The target is the restriction system protein Mrr-like N-terminal domain-containing protein from Betaproteobacteria.

Target sequence: MPTIRLDEEVYAALKKLAEPFVDTPSSVIRRLLEEQGHLQKAVPVSPRKDESGPTPQAVYEEFLLKVLDEQFRGRGDKRSVTLAIVARMQKQRLLRAADLELVATGETRAENAIAWGRHALKERGLLKAHSPRGTWELTAEGRAAARKG

Starting minibinder sequence: SLTPKDLELIKLLVQILIFKLKIVSKGKNPPSPKTLRKALKETLDGQNRPKFLKEVRRRFRRYLKKNPGFSKEIVKIFLEEIDKAIEKAEKAAQ

Structure prediction before any mutation:
């Protein structure tokens, strides 16, 4: 296991940046190197956040916009879009086991979050209010939002 | 041998397969067999260890035994793609 020697000034600075009982000197240094682009960014690990829980709805909203725009030319059937969102999250290693747990209605949490995300995007005018049954469609504003991120 | 981390990843992959099985089984318009096979190949492509994939198959088969209401044609496609992934992994390990 490699070790390094730090002068007192550098060590004091690392202590100021460290969160007590969470960070080590190594985790602080890794975070700084990631912020400067010298290491590939990892998913941040924080003991204060429960990453074992389901993915927040806002993340599903972002994926819904991008998937509809990039993979469905702005218009897709609910089932195909749902499968594509989950597949894309799996490829990006963002899919959590909690996302695939069932809710009381027998749907997965992912299905539920996608349905609520679709409703929220429709309320904001990013998806069309009136589409054929089972079809989800971006508005022009929705396509612009998908491409901004 | 399979580590505890491997068992967590196995559980996740089995959950993904079950999720896809349930979604493609809903509604009146299932994906074409060609589309489904492509999606399953992509789902399984991240693993090249026979023991890992055999445990995925064992758990998925157990789920199917406990939940027998799915289309035989759809189930056959799932099992065939899992078996193909195992065969590919076995050849790569030689």
């Amino acid at each position: 296991m490699p070790t390094i020697r730090l002068d007192e000034e550098v060590y004091a600075a690392l202590k100021k940046l460290a969160e007590p009982f969470v960070d080590t000197p190594s985790s602080v240094i890794r975070r700084l190197l990631e912020e400067q682009g010298h290491l590939q960014k990892a998913v941040p690990v924080s003991p204060r956040k429960d990453e074992s829980g389901p993915t927040p709805q806002a993340v599903y909203e972002e994926f819904l916009l991008k998937v509809l725009d990039e993979q469905f030319r702005g218009r897709g059937d609910k089932r195909s879009v749902t499968l594509a969102i989950v597949a894309r999250m799996q490829k990006q290693r963002l899919l959590r086991a909690a996302d695939l747990e069932l809710v009381a209605t027998g749907e997965t949490r992912a299905e539920n979050a996608i349905a609520w995300g679709r409703h929220a995007l429709k309320e904001r005018g990013l998806l069309k209010a009136h589409s054929p049954r089972g079809t989800w469609e971006l508005t022009a504003e929705g396509r612009a939002a998908a491409r901004k991120g | 041998s399979l580590t505890p981390k491997d068992l967590e990843l196995i559980k996740l992959l089995v959950q993904i397969l079950i999720f896809k099985l349930k979604i493609v089984s809903k509604g009146k318009n299932p994906p074409s067999p060609k589309t489904l096979r492509k999606a399953l190949k992509e789902t399984l492509d991240g693993q090249n260890r026979p023991k890992f994939l055999k445990e995925v198959r064992r758990r998925f088969r157990r789920y199917l035994k406990k939940n027998p209401g799915f289309s035989k044609e759809i189930v056959k496609i799932f099992l065939e793609e899992i078996d193909k992934a195992i065969e590919k992994a076995e050849k790569a390990a030689q």

All structures and effects described here come from computation, and none has been measured by experiment.

## Step 1: I16T

Against the target, the I16T form is predicted to perform worse than the template, the best design so far, which here is the starting sequence. The edit puts a smaller, polar side chain in the binder's first helix. Neither form can be placed reliably on the target, so contacts cannot explain the result. Ile16 stays.

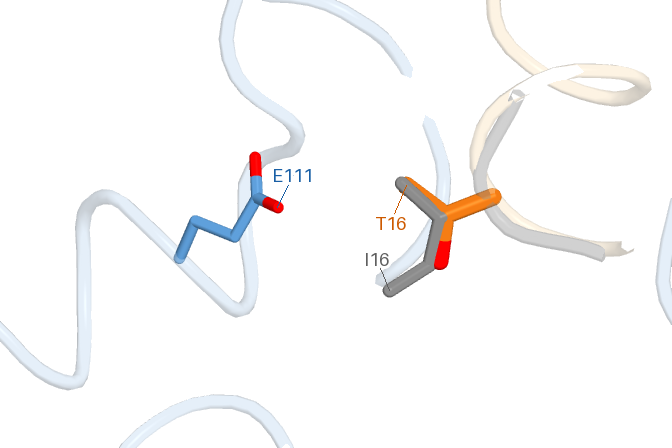
I16T near target Glu111, with the old binder laid onto the new pose, the old side chain in gray, the new in orange and the target residue in blue. Only one of the repeated predictions is pictured each time, with dashes for its possible hydrogen bonds; the text goes by what most predictions agree on, which may be fewer bonds.

## Step 2: K26D

The sequence containing K26D is expected to bind the target more loosely. The edit reverses a charge in the loop after the binder's first helix. The binding mode is uncertain before and after, so no particular charge pair can be held responsible, and Lys26 is retained.

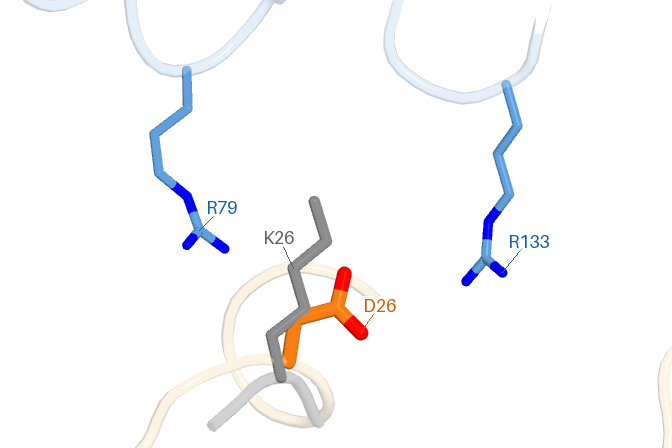
K26D with target Arg79 and Arg133, the old binder superimposed on the new pose.

## Step 3: I23L

The edit under evaluation is I23L, and the result is a looser predicted binder than the template. Leucine keeps the size and hydrophobicity of this first-helix residue but moves its branch point. With neither complex modelled reliably, the cause remains open, and the template is unchanged.

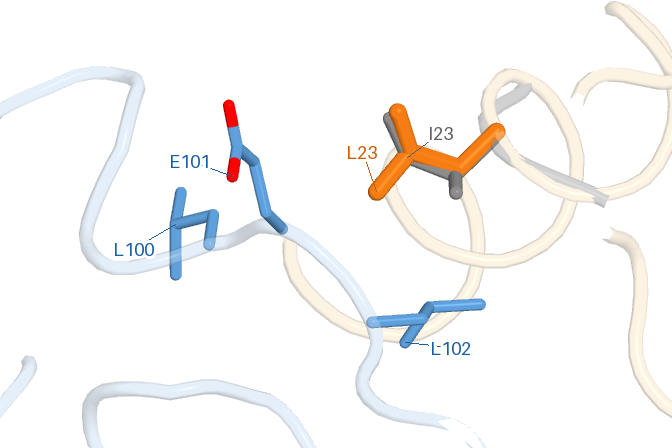
I23L with target Leu100, Glu101 and Leu102, the old binder overlaid on the new pose.

## Step 4: L9E

Against the target, the L9E form is predicted to perform better than the template. The binder now adopts a defined pose, although Glu9, in its first helix, makes no persistent contact with the target. Direct contacts therefore do not explain the gain; a charge may simply suit this position better than a hydrophobic group. L9E is carried forward.

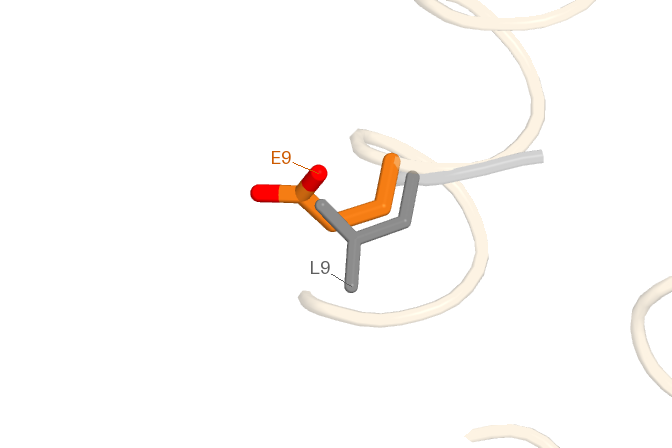
L9E, with no target residue near enough to be drawn.

## Step 5: Q47Y

The sequence containing Q47Y is expected to bind with about unchanged tightness. Gln47, in a binder loop, has no lasting partner on the target, and tyrosine only grazes target Gln90. The ring apparently buries too little surface to matter, and the edit is not adopted.

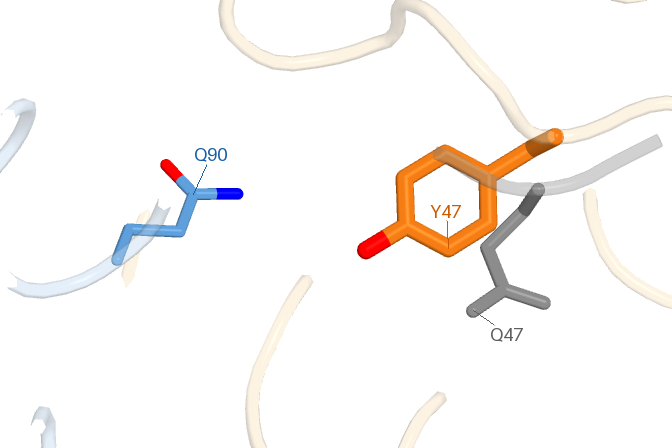
Q47Y beside target Gln90.

## Step 6: Q15I

With Q15I, the resulting design is a far looser predicted binder than the template. Gln15, in the binder's first helix, rests against target Leu100, whereas the isoleucine form loses a dependable pose altogether. A hydrophobic neighbour does not guarantee that a hydrophobic replacement fits, and glutamine's reach or polar tip may be needed here. Gln15 stays.

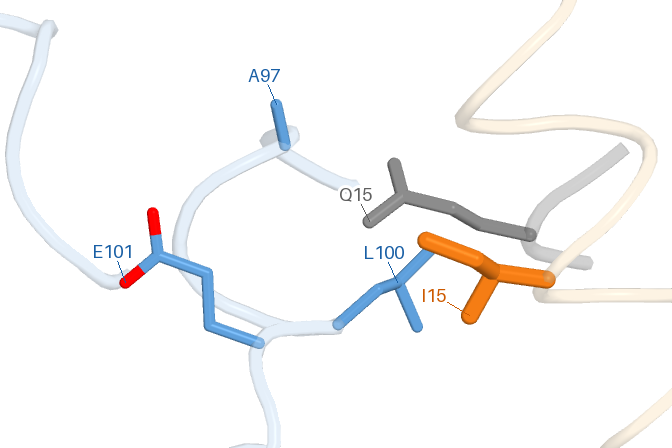
Q15I with target Ala97, Leu100 and Glu101.

## Step 7: I23L with Glu9 present

Against the target, the I23L form is again predicted to perform worse than the template, which now carries Glu9. Binder Ile23 lies against target Arg79, Leu83 and Glu111, but with leucine the placement of the binder becomes uncertain. Since the two residues are isomers, shape is the likely distinction. The edit is set aside.

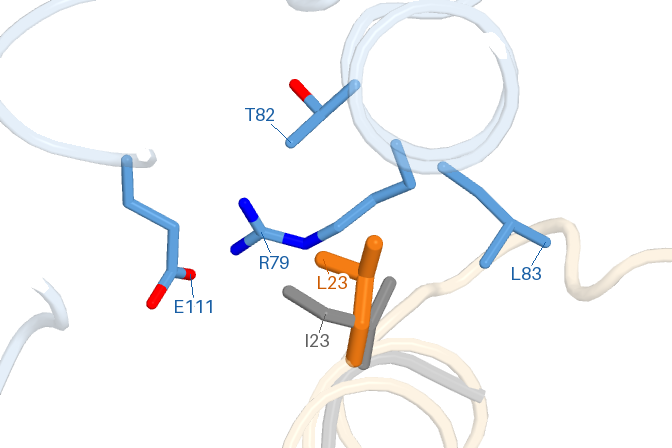
I23L among target Arg79, Thr82, Leu83 and Glu111.

## Step 8: I23Y

The sequence containing I23Y is expected to bind far more loosely. The contacts of binder Ile23 with target Arg79, Leu83 and Glu111 again give way to an unresolved pose. Taken with the leucine result, this suggests a site that tolerates altered branching poorly and a large ring still less. Ile23 remains.

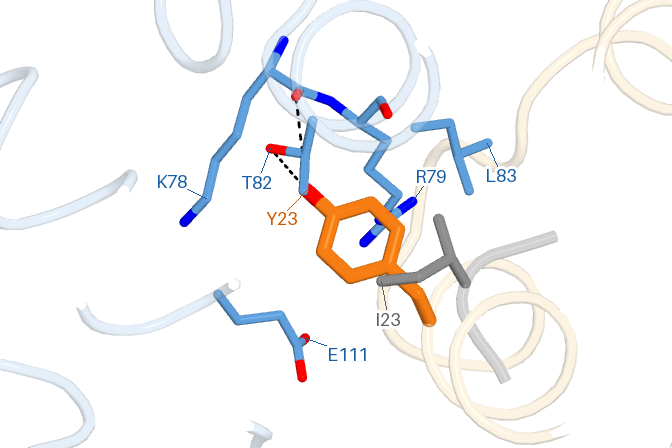
I23Y among target Lys78, Arg79, Thr82, Leu83 and Glu111.

## Step 9: K20N

The edit under evaluation is K20N, and it yields a far tighter predicted binder than the template. Lys20, in the binder's first helix, only skims target Leu83, Ala87 and Gln90, whereas Asn20 sits against Leu83.

The binder also repositions. Its Ile23 gains a backbone hydrogen bond to target Arg79, its Val24 meets Leu83 and its Pro31 meets Arg79. In exchange, binder Gln15 leaves target Leu100, and binder Thr43 loses a backbone hydrogen bond to target Gln90. A short, neutral side chain plausibly lets the binder settle against a target helix rich in positive charge. K20N joins the template.

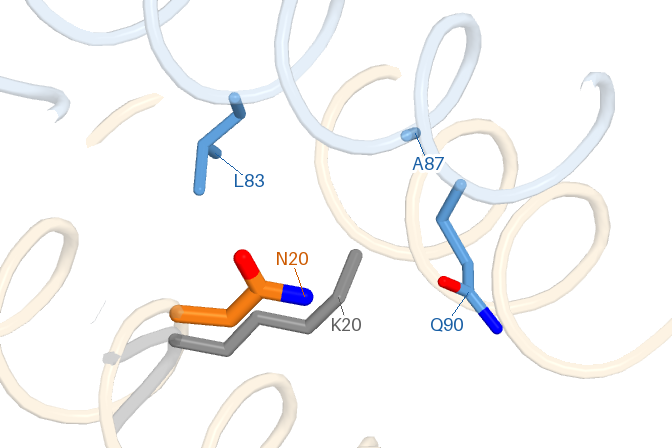
K20N with target Leu83, Ala87 and Gln90.

## Step 10: P31I

Against the target, the P31I form is predicted to perform on a par with the template. Pro31, in a binder loop, contacts target Arg79, Ser80 and Leu83, and isoleucine keeps Arg79 and Leu83. Binder Ile23 loses its backbone hydrogen bond to Arg79, and binder Val24 its contact with Leu83, at no evident net cost. Either nonpolar residue seems to serve, and Pro31 is kept.

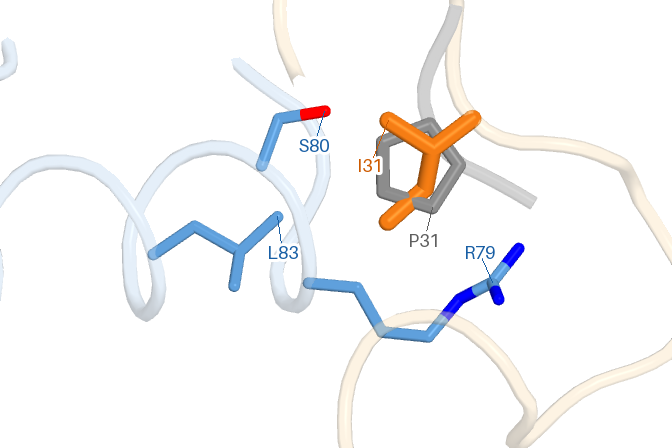
P31I with target Arg79, Ser80 and Leu83, the old binder laid onto the new pose.

## Step 11: E9Y

The sequence containing E9Y is expected to bind more loosely. In the current pose, binder Glu9 lies along target Arg48 and forms salt bridges with both Arg48 and Arg93. Tyrosine merely brushes Arg93. The advantage of glutamate over both leucine and tyrosine is consistent with a preference for negative charge near these arginines, and Glu9 stays.

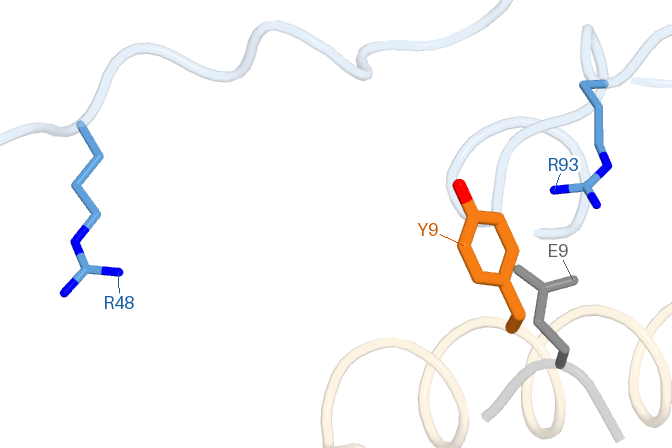
E9Y with target Arg48 and Arg93.

## Step 12: P30L

With P30L, the resulting design is a looser predicted binder than the template. Either residue at this loop position has only glancing contact with target Arg79, and the differences arise elsewhere. Binder Ile16 and Ile23 gain contacts with target Leu100 and Thr82, respectively. However, Ile23 loses its backbone hydrogen bond to Arg79, and binder Val24 and Pro31 part from target Leu83 and Ser80. Proline may help by constraining the loop, and it is retained.

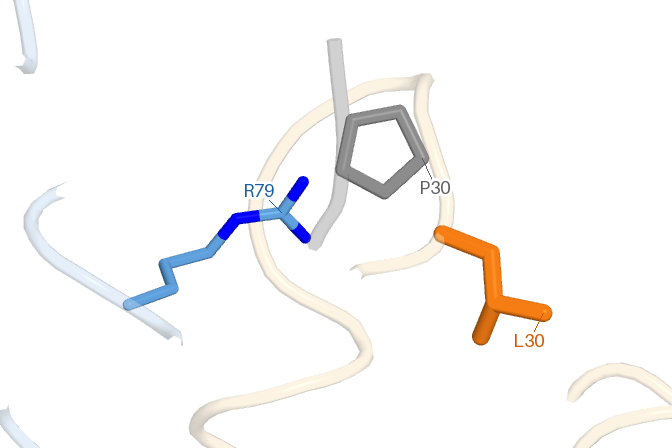
P30L beside target Arg79.

## Step 13: F19L

Against the target, the F19L form is predicted to perform better than the template. Phe19, in the binder's first helix, contacts target Thr82, Val86, Leu100, Thr108 and Glu111, while Leu19 keeps only Val86 and Glu111. Binder Leu12, Gln15 and Ile16 now all reach Leu100, although Leu12 leaves target Ala97 and binder Ile23 leaves target Leu83 and Glu111.

The smaller side chain appears to let its neighbours close around Leu100, so a residue that touches less can still improve the overall fit. F19L is carried forward.

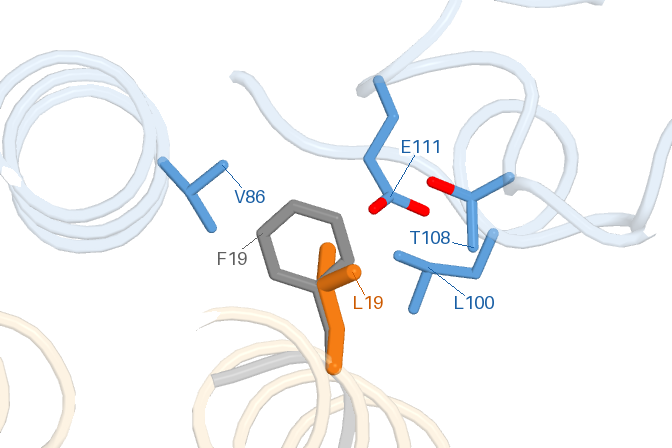
F19L with target Val86, Leu100, Thr108 and Glu111, the old binder superimposed on the new pose.

## Step 14: G46M

The sequence containing G46M is expected to bind more loosely. Gly46, in a binder loop, grazes target Arg93, and methionine adds only a marginal contact with target Gln90. Binder Glu9 gains a salt bridge to Arg93, and binder Ile23 meets target Thr82 and Leu83. Against this, binder Asp45 loses its backbone hydrogen bond to Arg93, and binder Lys38 leaves target Gln71. Glycine may permit a loop conformation that positions Asp45, and it stays.

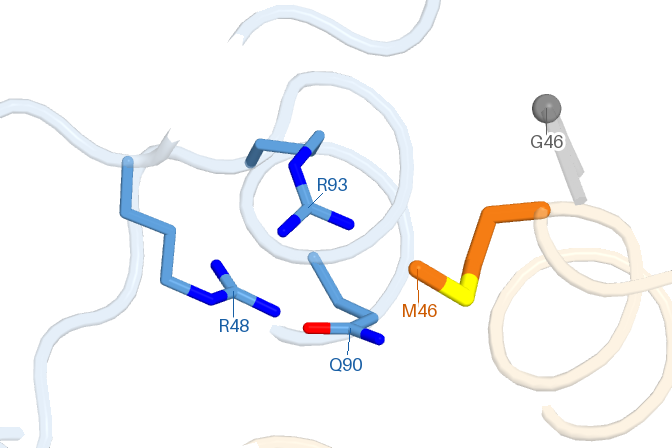
G46M with target Arg48, Gln90 and Arg93.

## Step 15: V24F

The edit under evaluation is V24F, and the result is a far looser predicted binder than the template. Val24, late in the binder's first helix, nestles against target Leu83 and makes a backbone hydrogen bond to target Arg79. Phenylalanine hardly engages either. Binder Ile23 regains Leu83, but binder Asp45 loses its hydrogen bond to target Arg93. The ring is probably too bulky for so close an approach, and Val24 is kept.

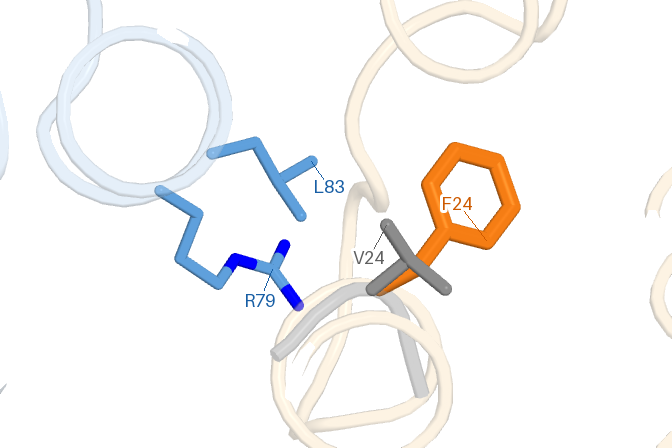
V24F with target Arg79 and Leu83.

## Step 16: K26W

Against the target, the K26W form is predicted to perform far worse than the template. The binder's loop residue Lys26 forms a salt bridge with target Glu111 and a backbone hydrogen bond to target Arg79. Tryptophan instead leans on Arg79 and Leu83, and the binder moves. Its Val24 loses the hydrogen bond to Arg79, and its Pro31 and Lys38 separate from target Leu83 and Gln71. Since aspartate also fares worse here, the positive charge probably matters. Lys26 remains.

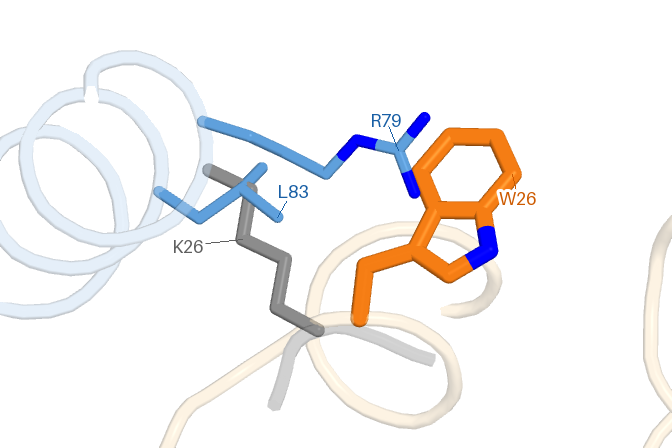
K26W with target Arg79 and Leu83, the old binder overlaid on the new pose.

## Step 17: E42K

The sequence containing E42K is expected to bind more loosely. Glu42, in the binder's second helix, lies against target Ala87 and Lys91, and lysine keeps both while adding Arg88. Binder Ile23 gains target Thr82 and Leu83, but binder Lys38 leaves target Gln71 and binder Asp45 loses its hydrogen bond to target Arg93. Repulsion from Arg88 and Lys91 likely outweighs the added contact, and Glu42 stays.

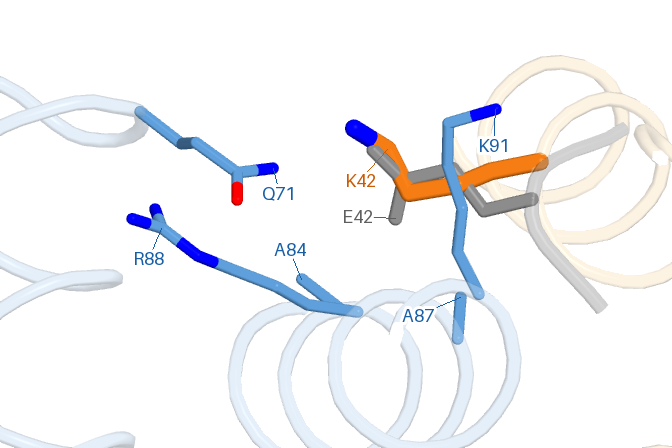
E42K with target Gln71, Ala84, Ala87, Arg88 and Lys91.

## Step 18: A92E

With A92E, the resulting design is predicted to be about as tight a binder as the template. Position 92 lies in the binder's fourth helix, where neither alanine nor glutamate keeps contact with the target. The charge seems to have no partner to attract or repel, and the edit is not adopted.

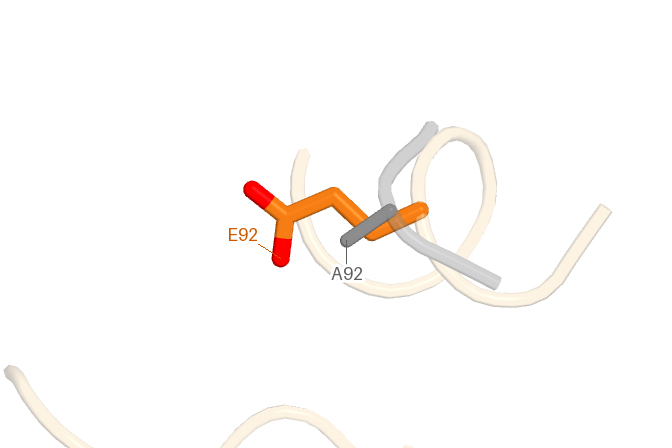
A92E, with no target residue close enough to be shown.

## The resulting design and its interface

The best design of the series carries L9E, K20N and F19L. It is predicted to bind far better than the starting sequence, through a confidently modelled interface.

Final sequence: SLTPKDLEEIKLLVQILILNLKIVSKGKNPPSPKTLRKALKETLDGQNRPKFLKEVRRRFRRYLKKNPGFSKEIVKIFLEEIDKAIEKAEKAAQ

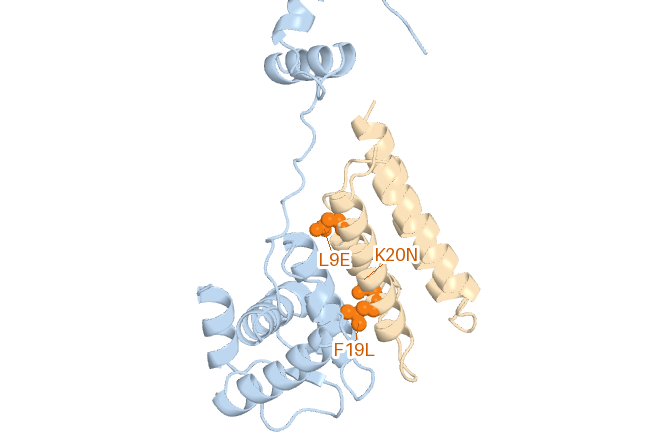
The whole final complex, with the target in pale blue, the binder in pale orange and the side chains that differ from the start as orange spheres.

The predictions favor a binder whose first helix covers the target's hydrophobic residues with side chains of moderate size. Binder Leu12, Gln15 and Ile16 gather around target Leu100, binder Leu19 meets target Val86, and binder Asn20 and Val24 meet target Leu83. Leucine is preferred to phenylalanine at position 19, and a short, neutral amide to lysine at 20. Isoleucine is the best residue tried at 23, although it lacks a persistent contact in the final model.

Around this core, the predictions favor complementary charges and preserved loop geometry. Binder Val24, Lys26 and Asn29 make backbone hydrogen bonds to target Arg79, beside a nonpolar residue at binder position 31. Positive charge at binder position 26 suits target Glu111, while acidic residues at 42 and 45 suit the region around target Lys91. Glutamate is also favored at binder position 9, though its salt bridges vary between models.

The changes to avoid in the binder, on these predictions, are aromatic bulk at 23, 24 or 26, charge reversal at 26 or 42, isoleucine at 15, threonine at 16, and larger hydrophobic residues in place of Pro30 or Gly46.